# Recognizing a heavy metal transporter with a helical minibinder

The site on this heavy metal transporter from a Clostridiales bacterium posed a mixed chemical problem. Acidic side chains and polar loop backbone lay beside cysteines, methionines and other nonpolar groups, so a partner had to cover greasy surface while compensating polar groups for the water they lost. The structures here were modelled, and every effect on binding is a prediction, not a measurement.

Target sequence, possibly one domain of the protein: MKKVIKVNNIDCAVCAKNLENAVAKMDGVKSVSVNFMAGKMILDYDDAATDLFDRIKKTAKSMEPDWEFVGI

Starting minibinder, 80 residues: SMSPEEEEAEKARLTALMRELLQEIKDAMKNGYASPFLELLKEKLERFLAKLEREPGKFTAEDLRYAYENMVKDFRAAIQ

This is the structural model for those sequences.
Amino acid sequence: MKKVIKVNNIDCAVCAKNLENAVAKMDGVKSVSVNFMAGKMILDYDDAATDLFDRIKKTAKSMEPDWEFVGI
Amino acid sequence: SMSPEEEEAEKARLTALMRELLQEIKDAMKNGYASPFLELLKEKLERFLAKLEREPGKFTAEDLRYAYENMVKDFRAAIQ
């Protein structure tokens, strides 16, 4: 499954890289790309991983409380 | 493999470079290079610098180098 997720308040390339690295390690993630200028995460994932979006939001909040994921 | 002192000095150097870049972005905007992309880059750099002041231990020197090099690349692309 592929999804483009809007991510608000991501402000630097290192912030994007750190989020990518954290998400890439999660069970059910096939690939991830984060572009901080576009404010988007491109996620390829196993659709059997139904709790994946909650895990992404929880981990991201611990890294940066200001990040907001739209539509997930 | 940096010592703690070398790490902090490199972080300070990179922070100063990012503040200089912010001034370069502002100057470019005044000199005919203003664009929505450049305005967004300025705002993101301002927010990142504020974060560095608020949370000084959040990023390594390597993190700051990566951030800086990519900001320079984006700036140069915006003004060519």
């Amino acid at each position: 499954m592929k999804k483009v997720i809007k991510v608000n308040n991501i402000d630097c390339a290192v912030c994007a890289k750190n989020l990518e690295n954290a998400v890439a390690k999660m069970d059910g993630v096939k690939s991830v790309s984060v572009n901080f200028m576009a404010g988007k995460m491109i996620l390829d994932y196993d659709d059997a991983a139904t709790d994946l979006f909650d895990r992404i939001k929880k981990t991201a909040k611990s890294m940066e409380p200001d990040w907001e994921f739209v539509g997930i | 493999s940096m010592s703690p002192e070398e790490e902090e000095a490199e972080k300070a150097r990179l922070t100063a470079l990012m503040r200089e870049l912010l001034q370069e972005i502002k100057d470019a905007m005044k000199n005919g290079y203003a664009s929505p992309f450049l305005e967004l880059l300025k705002e993101k750099l301002e927010r990142f610098l504020a974060k560095l002041e608020r949370e000084p231990g959040k990023f390594t020197a390597e993190d700051l180098r990566y951030a800086y090099e990519n900001m320079v690349k984006d700036f140069r692309a915006a003004i060519q």

On binder helix 2, F37, L40 and L41 gathered around target M37, K44 and R47 paired with target D11, and F48 lay against target C12 and C15. Binder K51 and the loop residue K58 paired with target E64. Helix 3 covered target A13, V14, K17 and F36. Each trial mutated the best design so far, called the parent sequence, and was judged against it.

## Trial 1: L41E and R54K

With L41E and R54K, predicted binding fell sharply. On helix 2, L41 had rested against target M37, while R54 had only grazed target D66. The variant could not be placed reliably on the target. A carboxylate beside methionine was a likely liability, although this trial did not separate the two mutations.

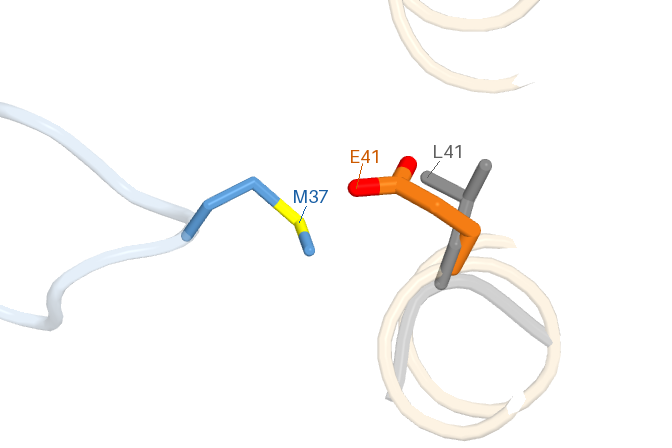
L41E near target M37, with the variant overlaid on the parent's pose, the old side chain gray, the new one orange and the target blue. Here and below, any dashes link polar atoms that lie close in one sampled model; the discussion ignores those that don't recur across predictions.

## Trial 2: E43K and E46T

Once E43K and E46T were made, the modelled interaction strengthened. Neither helix 2 position touched the target steadily before or after, so their contacts did not explain the gain. Removing two negative charges and adding a positive one may have suited the acidic site. The pair was carried forward in the new parent sequence.

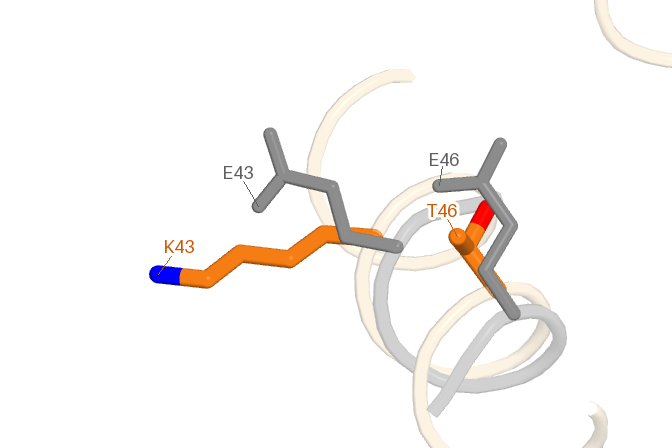
E43K and E46T, with no target residue near enough to draw.

## Trial 3: F37W

With F37W in place, the binder was expected to bind about as well as the parent sequence, which was retained. Both rings lay against target M37, suggesting room for a larger aromatic at this helix 2 position. A hydrogen bond that binder R47 made to target N9 in the parent disappeared without evident cost.

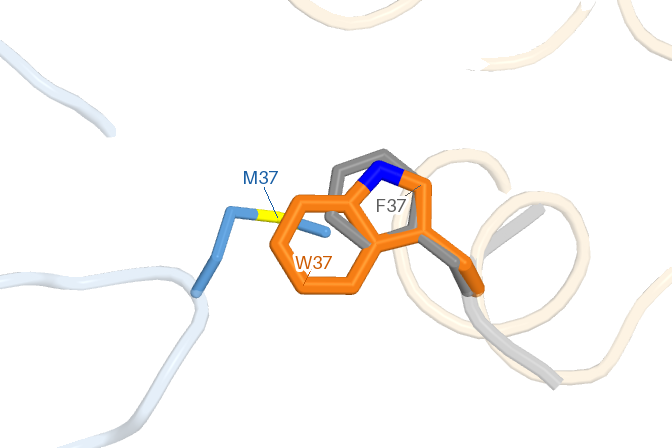
F37W beside target M37.

## Trial 4: K44Y

K44Y sent predicted binding steeply down. From helix 2, the lysine had hydrogen-bonded to the backbone of target I10 and F36, formed a salt bridge with D11, and packed against D11, F36 and M37. Tyrosine gave no dependable pose, probably because a neutral, rigid ring could not replace an ammonium group on a flexible stalk.

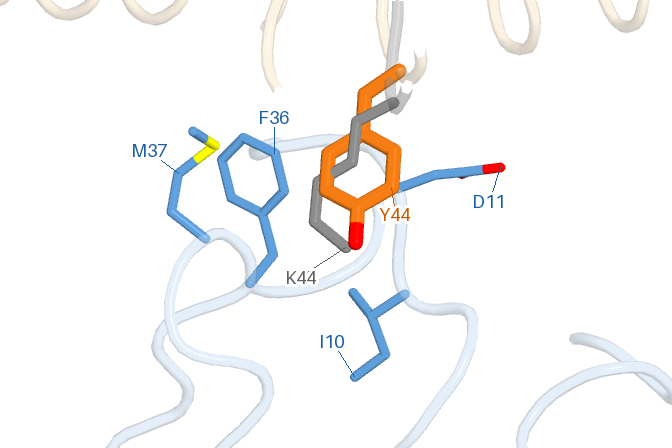
K44Y among target I10, D11, F36 and M37.

## Trial 5: F37Y and Y66F

After F37Y and Y66F, the computed interaction was essentially preserved. Binder position 37 still met target M37, and position 66 on helix 3 still covered target A13, V14 and K17. The rings apparently did the packing, with or without a hydroxyl. Neither mutation was kept.

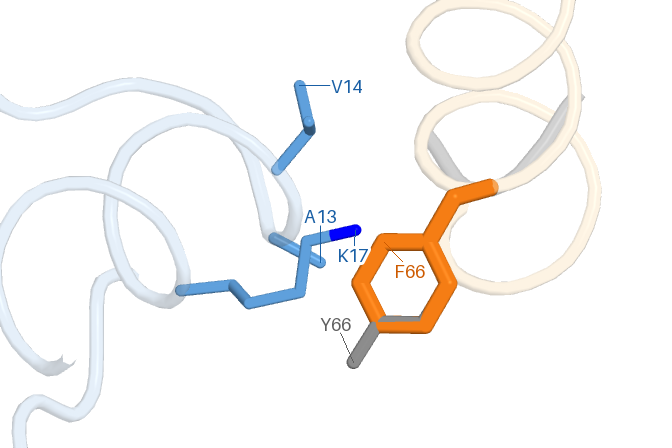
Y66F against target A13, V14 and K17.

## Trial 6: R47M

Carrying R47M, the binder was predicted to bind far worse. Methionine at this helix 2 position still touched target D11 but lost arginine's salt bridge to it and its contacts with target N9. Binder K44 also lost its bridge to D11. Binder K51 gained one and F48 moved against D11, but these apparently made poor substitutes for the original ion pairs.

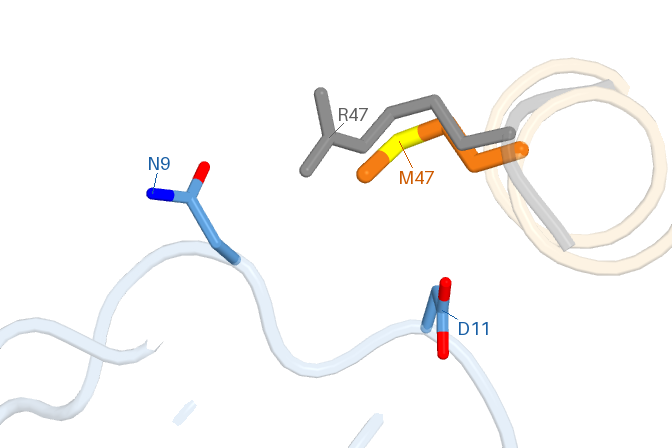
R47M beside target N9 and D11.

## Trial 7: L52I

With L52I, predicted binding stayed about level, and the parent sequence stood. Neither isomer made steady contact with the target from this helix 2 position. The hydrogen bond between binder R47 and target N9 again vanished, suggesting that it contributed little.

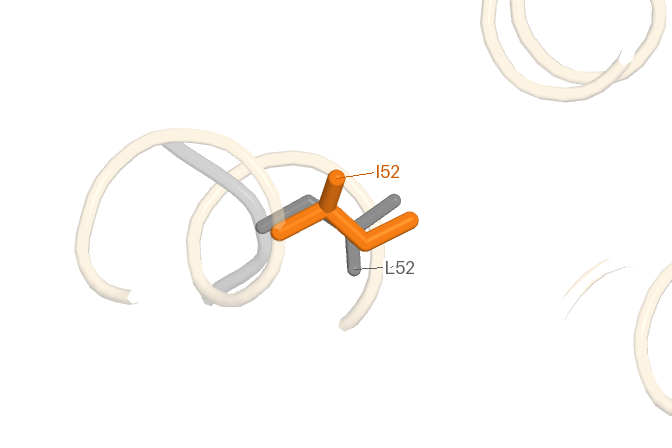
L52I, with no target residue within drawing range.

## Trial 8: K51P and R54W

Once K51P and R54W were introduced, the modelled interaction was severely undermined. K51 had formed a salt bridge with target E64, and R54 had brushed target D66; the variant had no convincing bound arrangement. Proline removed a charge and a backbone hydrogen-bond donor and may have distorted helix 2, though the bulky tryptophan could also have contributed.

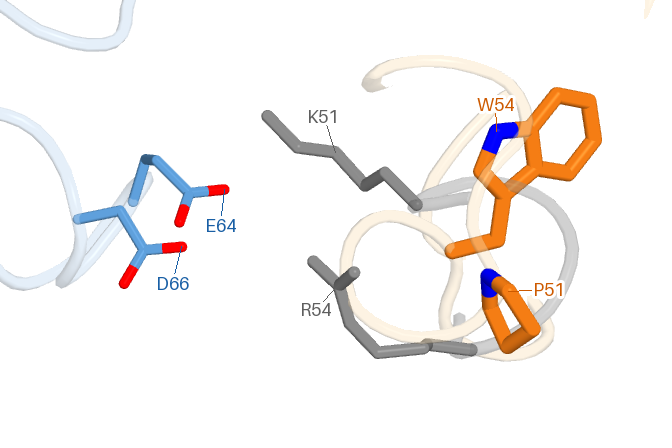
K51P and R54W overlaid on the parent's pose, near target E64 and D66.

## Trial 9: D74N

With D74N in place, the binder was expected to bind better, and this became the parent sequence. On helix 3, aspartate and asparagine alike only skimmed target F36 and M37, so the contacts offered no explanation. A neutral amide may have been cheaper than a carboxylate to hold near those nonpolar side chains.

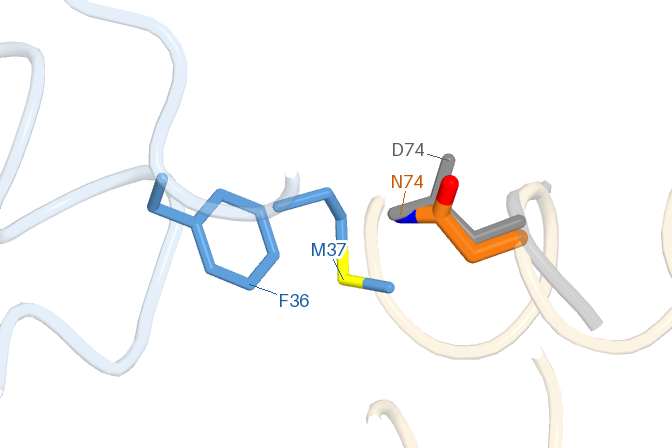
D74N near target F36 and M37.

## Trial 10: K44I

K44I caused a large drop in predicted binding. Isoleucine still packed against target D11, F36 and M37, but could form neither the backbone hydrogen bonds nor the salt bridge. Binder R47 also let go of target D11, and F48 of target C15. New contacts from binder K51 and N70 did not compensate, suggesting that packing at position 44 was insufficient by itself.

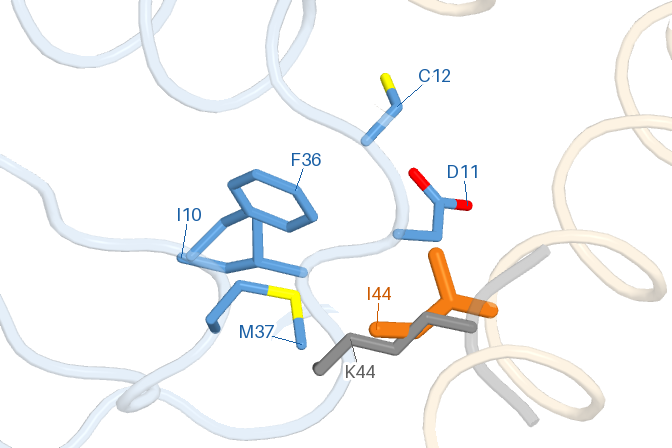
K44I among target I10, D11, C12, F36 and M37.

## Trial 11: R54Y and K58H

After R54Y and K58H, the computed interaction was much weaker, and no reliable pose emerged. R54 had scarcely reached target D66, whereas K58 in the loop had hydrogen-bonded to the backbone of target M63 and paired with E64. Histidine, shorter and mostly neutral, probably could not do the same, although its effect was not isolated.

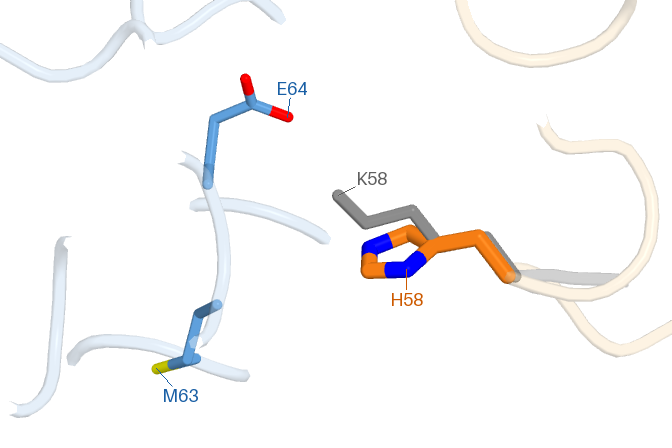
K58H overlaid on the parent's pose, beside target M63 and E64.

## Trial 12: R47Q

The R47Q binder was predicted to bind worse. Glutamine stayed against target D11, without the salt bridge or the hydrogen bond to target N9. As with methionine, binder K51 took up a bridge to D11 while K44 lost its own. Polarity alone seemed unable to replace arginine's charge and reach.

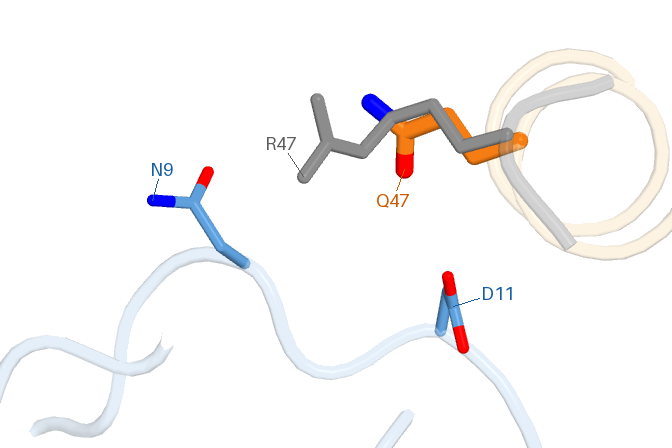
R47Q beside target N9 and D11.

## Trial 13: K44H and F48V

With K44H and F48V, predicted binding dropped far below that of the parent sequence, and the pose became uncertain. The mutations removed both the lysine that tied target I10, D11 and F36 together and the ring that covered target C12 and C15. Either shorter replacement could have fallen short of its partners, and their effects could not be separated.

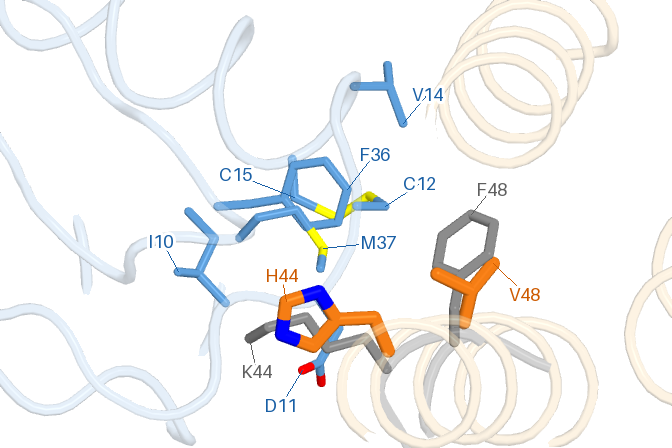
K44H and F48V overlaid on the parent's pose, with target residues including D11, C12, C15 and F36.

## Trial 14: K44Q and M71F

Once K44Q and M71F were made, the modelled interaction deteriorated greatly. Glutamine kept the hydrogen bonds to the backbone of target I10 and F36, but lost the D11 salt bridge and the M37 contact. On helix 3, position 71 exchanged target F36 for C12. The result was consistent with a need for charge at position 44, although the new phenylalanine may have shared the cost.

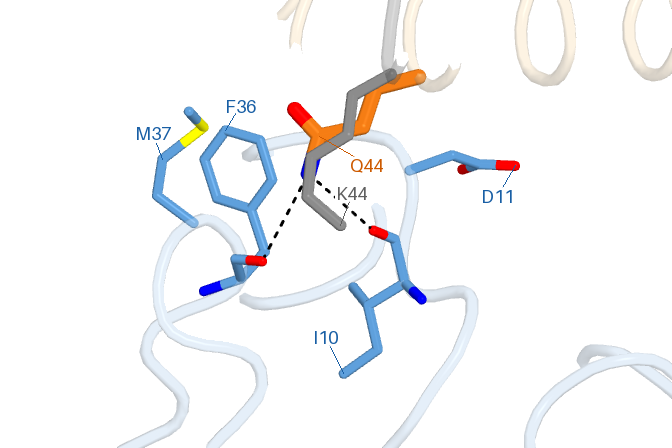
K44Q among target I10, D11, F36 and M37.

## Trial 15: K44L

With K44L in place, the binder was expected to bind far worse. Leucine preserved packing against target D11, F36 and M37 but none of lysine's polar bonds, and binder F48 lost target C15. The resemblance to isoleucine pointed to the missing ammonium group more than to any particular branching.

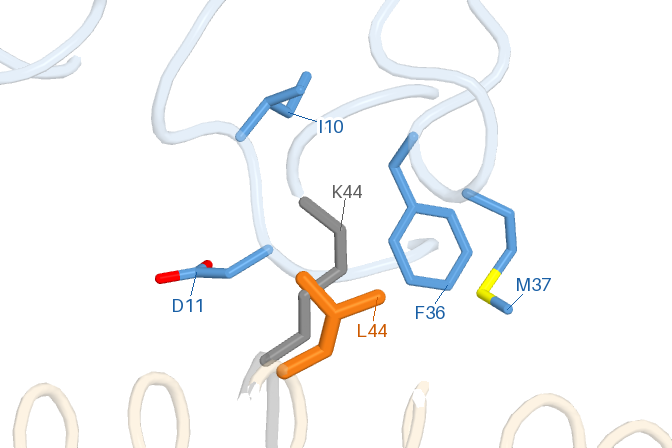
K44L among target I10, D11, F36 and M37.

## Trial 16: K44R and Y66N

K44R with Y66N lowered predicted binding drastically and left no trustworthy pose. Arginine kept the charge, but its broad guanidinium may not have fitted where lysine met the backbone of target I10 and F36. Asparagine meanwhile removed the ring that had covered target A13, V14 and K17. Either mutation could have been responsible.

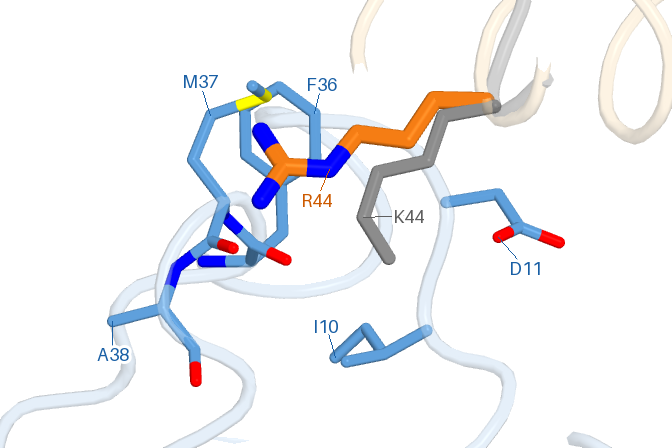
K44R overlaid on the parent's pose, among target I10, D11, F36, M37 and A38.

## Trial 17: F37V and K44S

After F37V and K44S, the computed interaction was badly weakened. Valine hardly reached target M37. Serine kept a hydrogen bond to the backbone of target I10, but lost the one to F36, the M37 contact and the D11 salt bridge. Binder R47 switched its bridge from target D11 to D66, and K58 lost its bridge to target E64. Shortening both side chains seemed to unsettle the wider charge network.

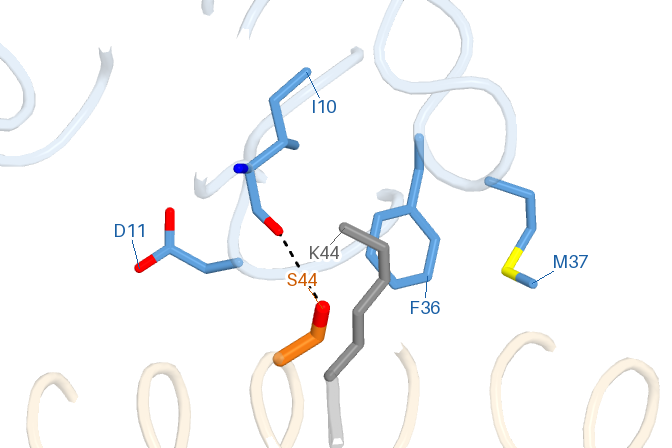
K44S among target I10, D11, F36 and M37.

## Trial 18: E55V and F59W

Bearing E55V and F59W in its loop, the binder was predicted to bind much like the parent sequence, which was retained. Valine removed a negative charge near target E64, while tryptophan only grazed target V14 and C15 where phenylalanine had packed against V14. Reduced repulsion may have offset looser packing, or both effects may have been small.

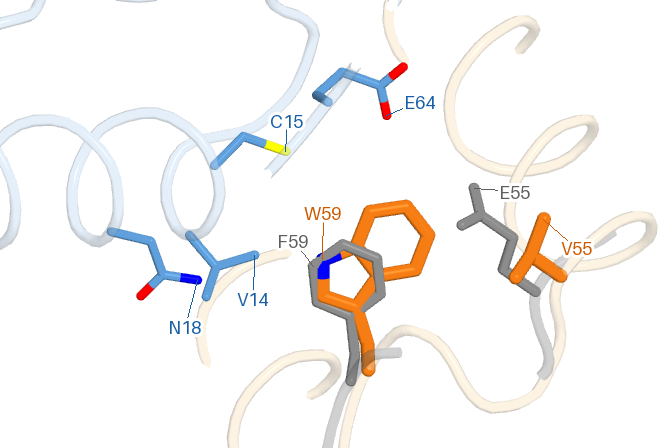
F59W and E55V near target V14, C15, N18 and E64.

## Trial 19: L41E

With L41E alone, predicted binding fell sharply, and no reliable complex was found. Glutamate replaced the leucine that had lain against target M37, presumably putting a strongly hydrated charge into a nonpolar cluster. Although the parent sequence had since changed, this suggested that L41E was enough to account for the loss in trial 1.

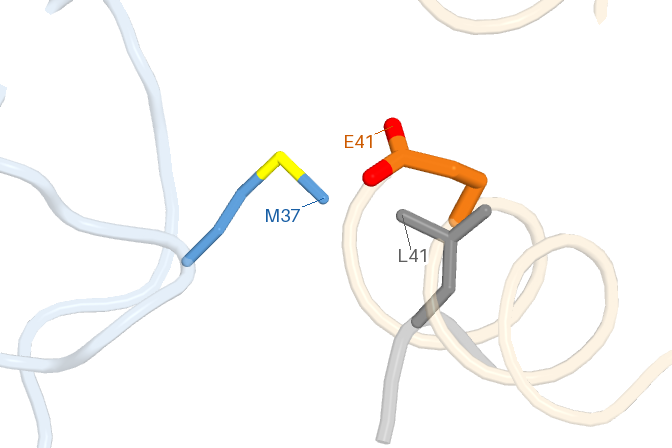
L41E beside target M37.

## The resulting design

The best design came from trial 9 and carried E43K, E46T and D74N. It was predicted to bind far better than the starting minibinder, with a confidently modelled interface.

Final sequence: SMSPEEEEAEKARLTALMRELLQEIKDAMKNGYASPFLELLKKKLTRFLAKLEREPGKFTAEDLRYAYENMVKNFRAAIQ

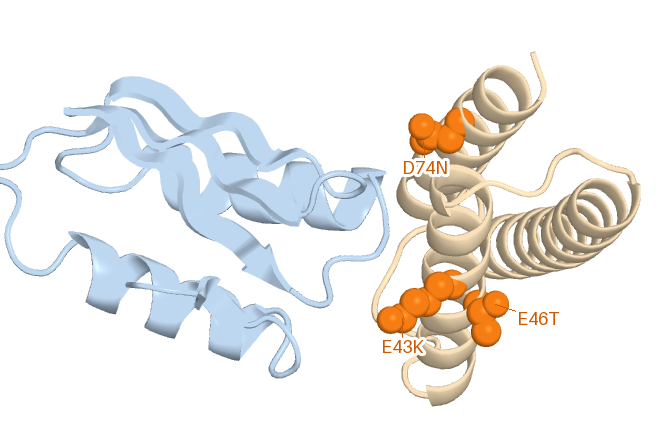
The final complex, with the target pale blue, the binder pale orange and the side chains changed from the start as orange spheres.

## What the target wanted from a binder

The predictions favored lysine at binder position 44, where one side chain joined the backbone of two target loops and paired with D11. Every variant that replaced it fared far worse, though only tyrosine, isoleucine and leucine were tested alone. Arginine was preferred at position 47, apparently more for its pairing with target D11 than for its dispensable hydrogen bond to N9. Binder K51 and K58, facing target E64, also seemed worth keeping, on the evidence of double mutations.

Around these charges, the models favored nonpolar cover: leucine at binder position 41 and an aromatic at 37 against target M37, with rings at 48 over the cysteines and at 66 over target A13, V14 and K17. Aromatic exchanges at 37 and 66 were tolerated, but rings were removed only alongside K44 mutations, leaving their separate worth uncertain.

The changes to avoid were neutral replacements at 44 or 47, a carboxylate at 41 and probably proline within helix 2. The predicted gains came from leaving the main contacts intact and replacing acidic binder residues that made little or no contact with the target.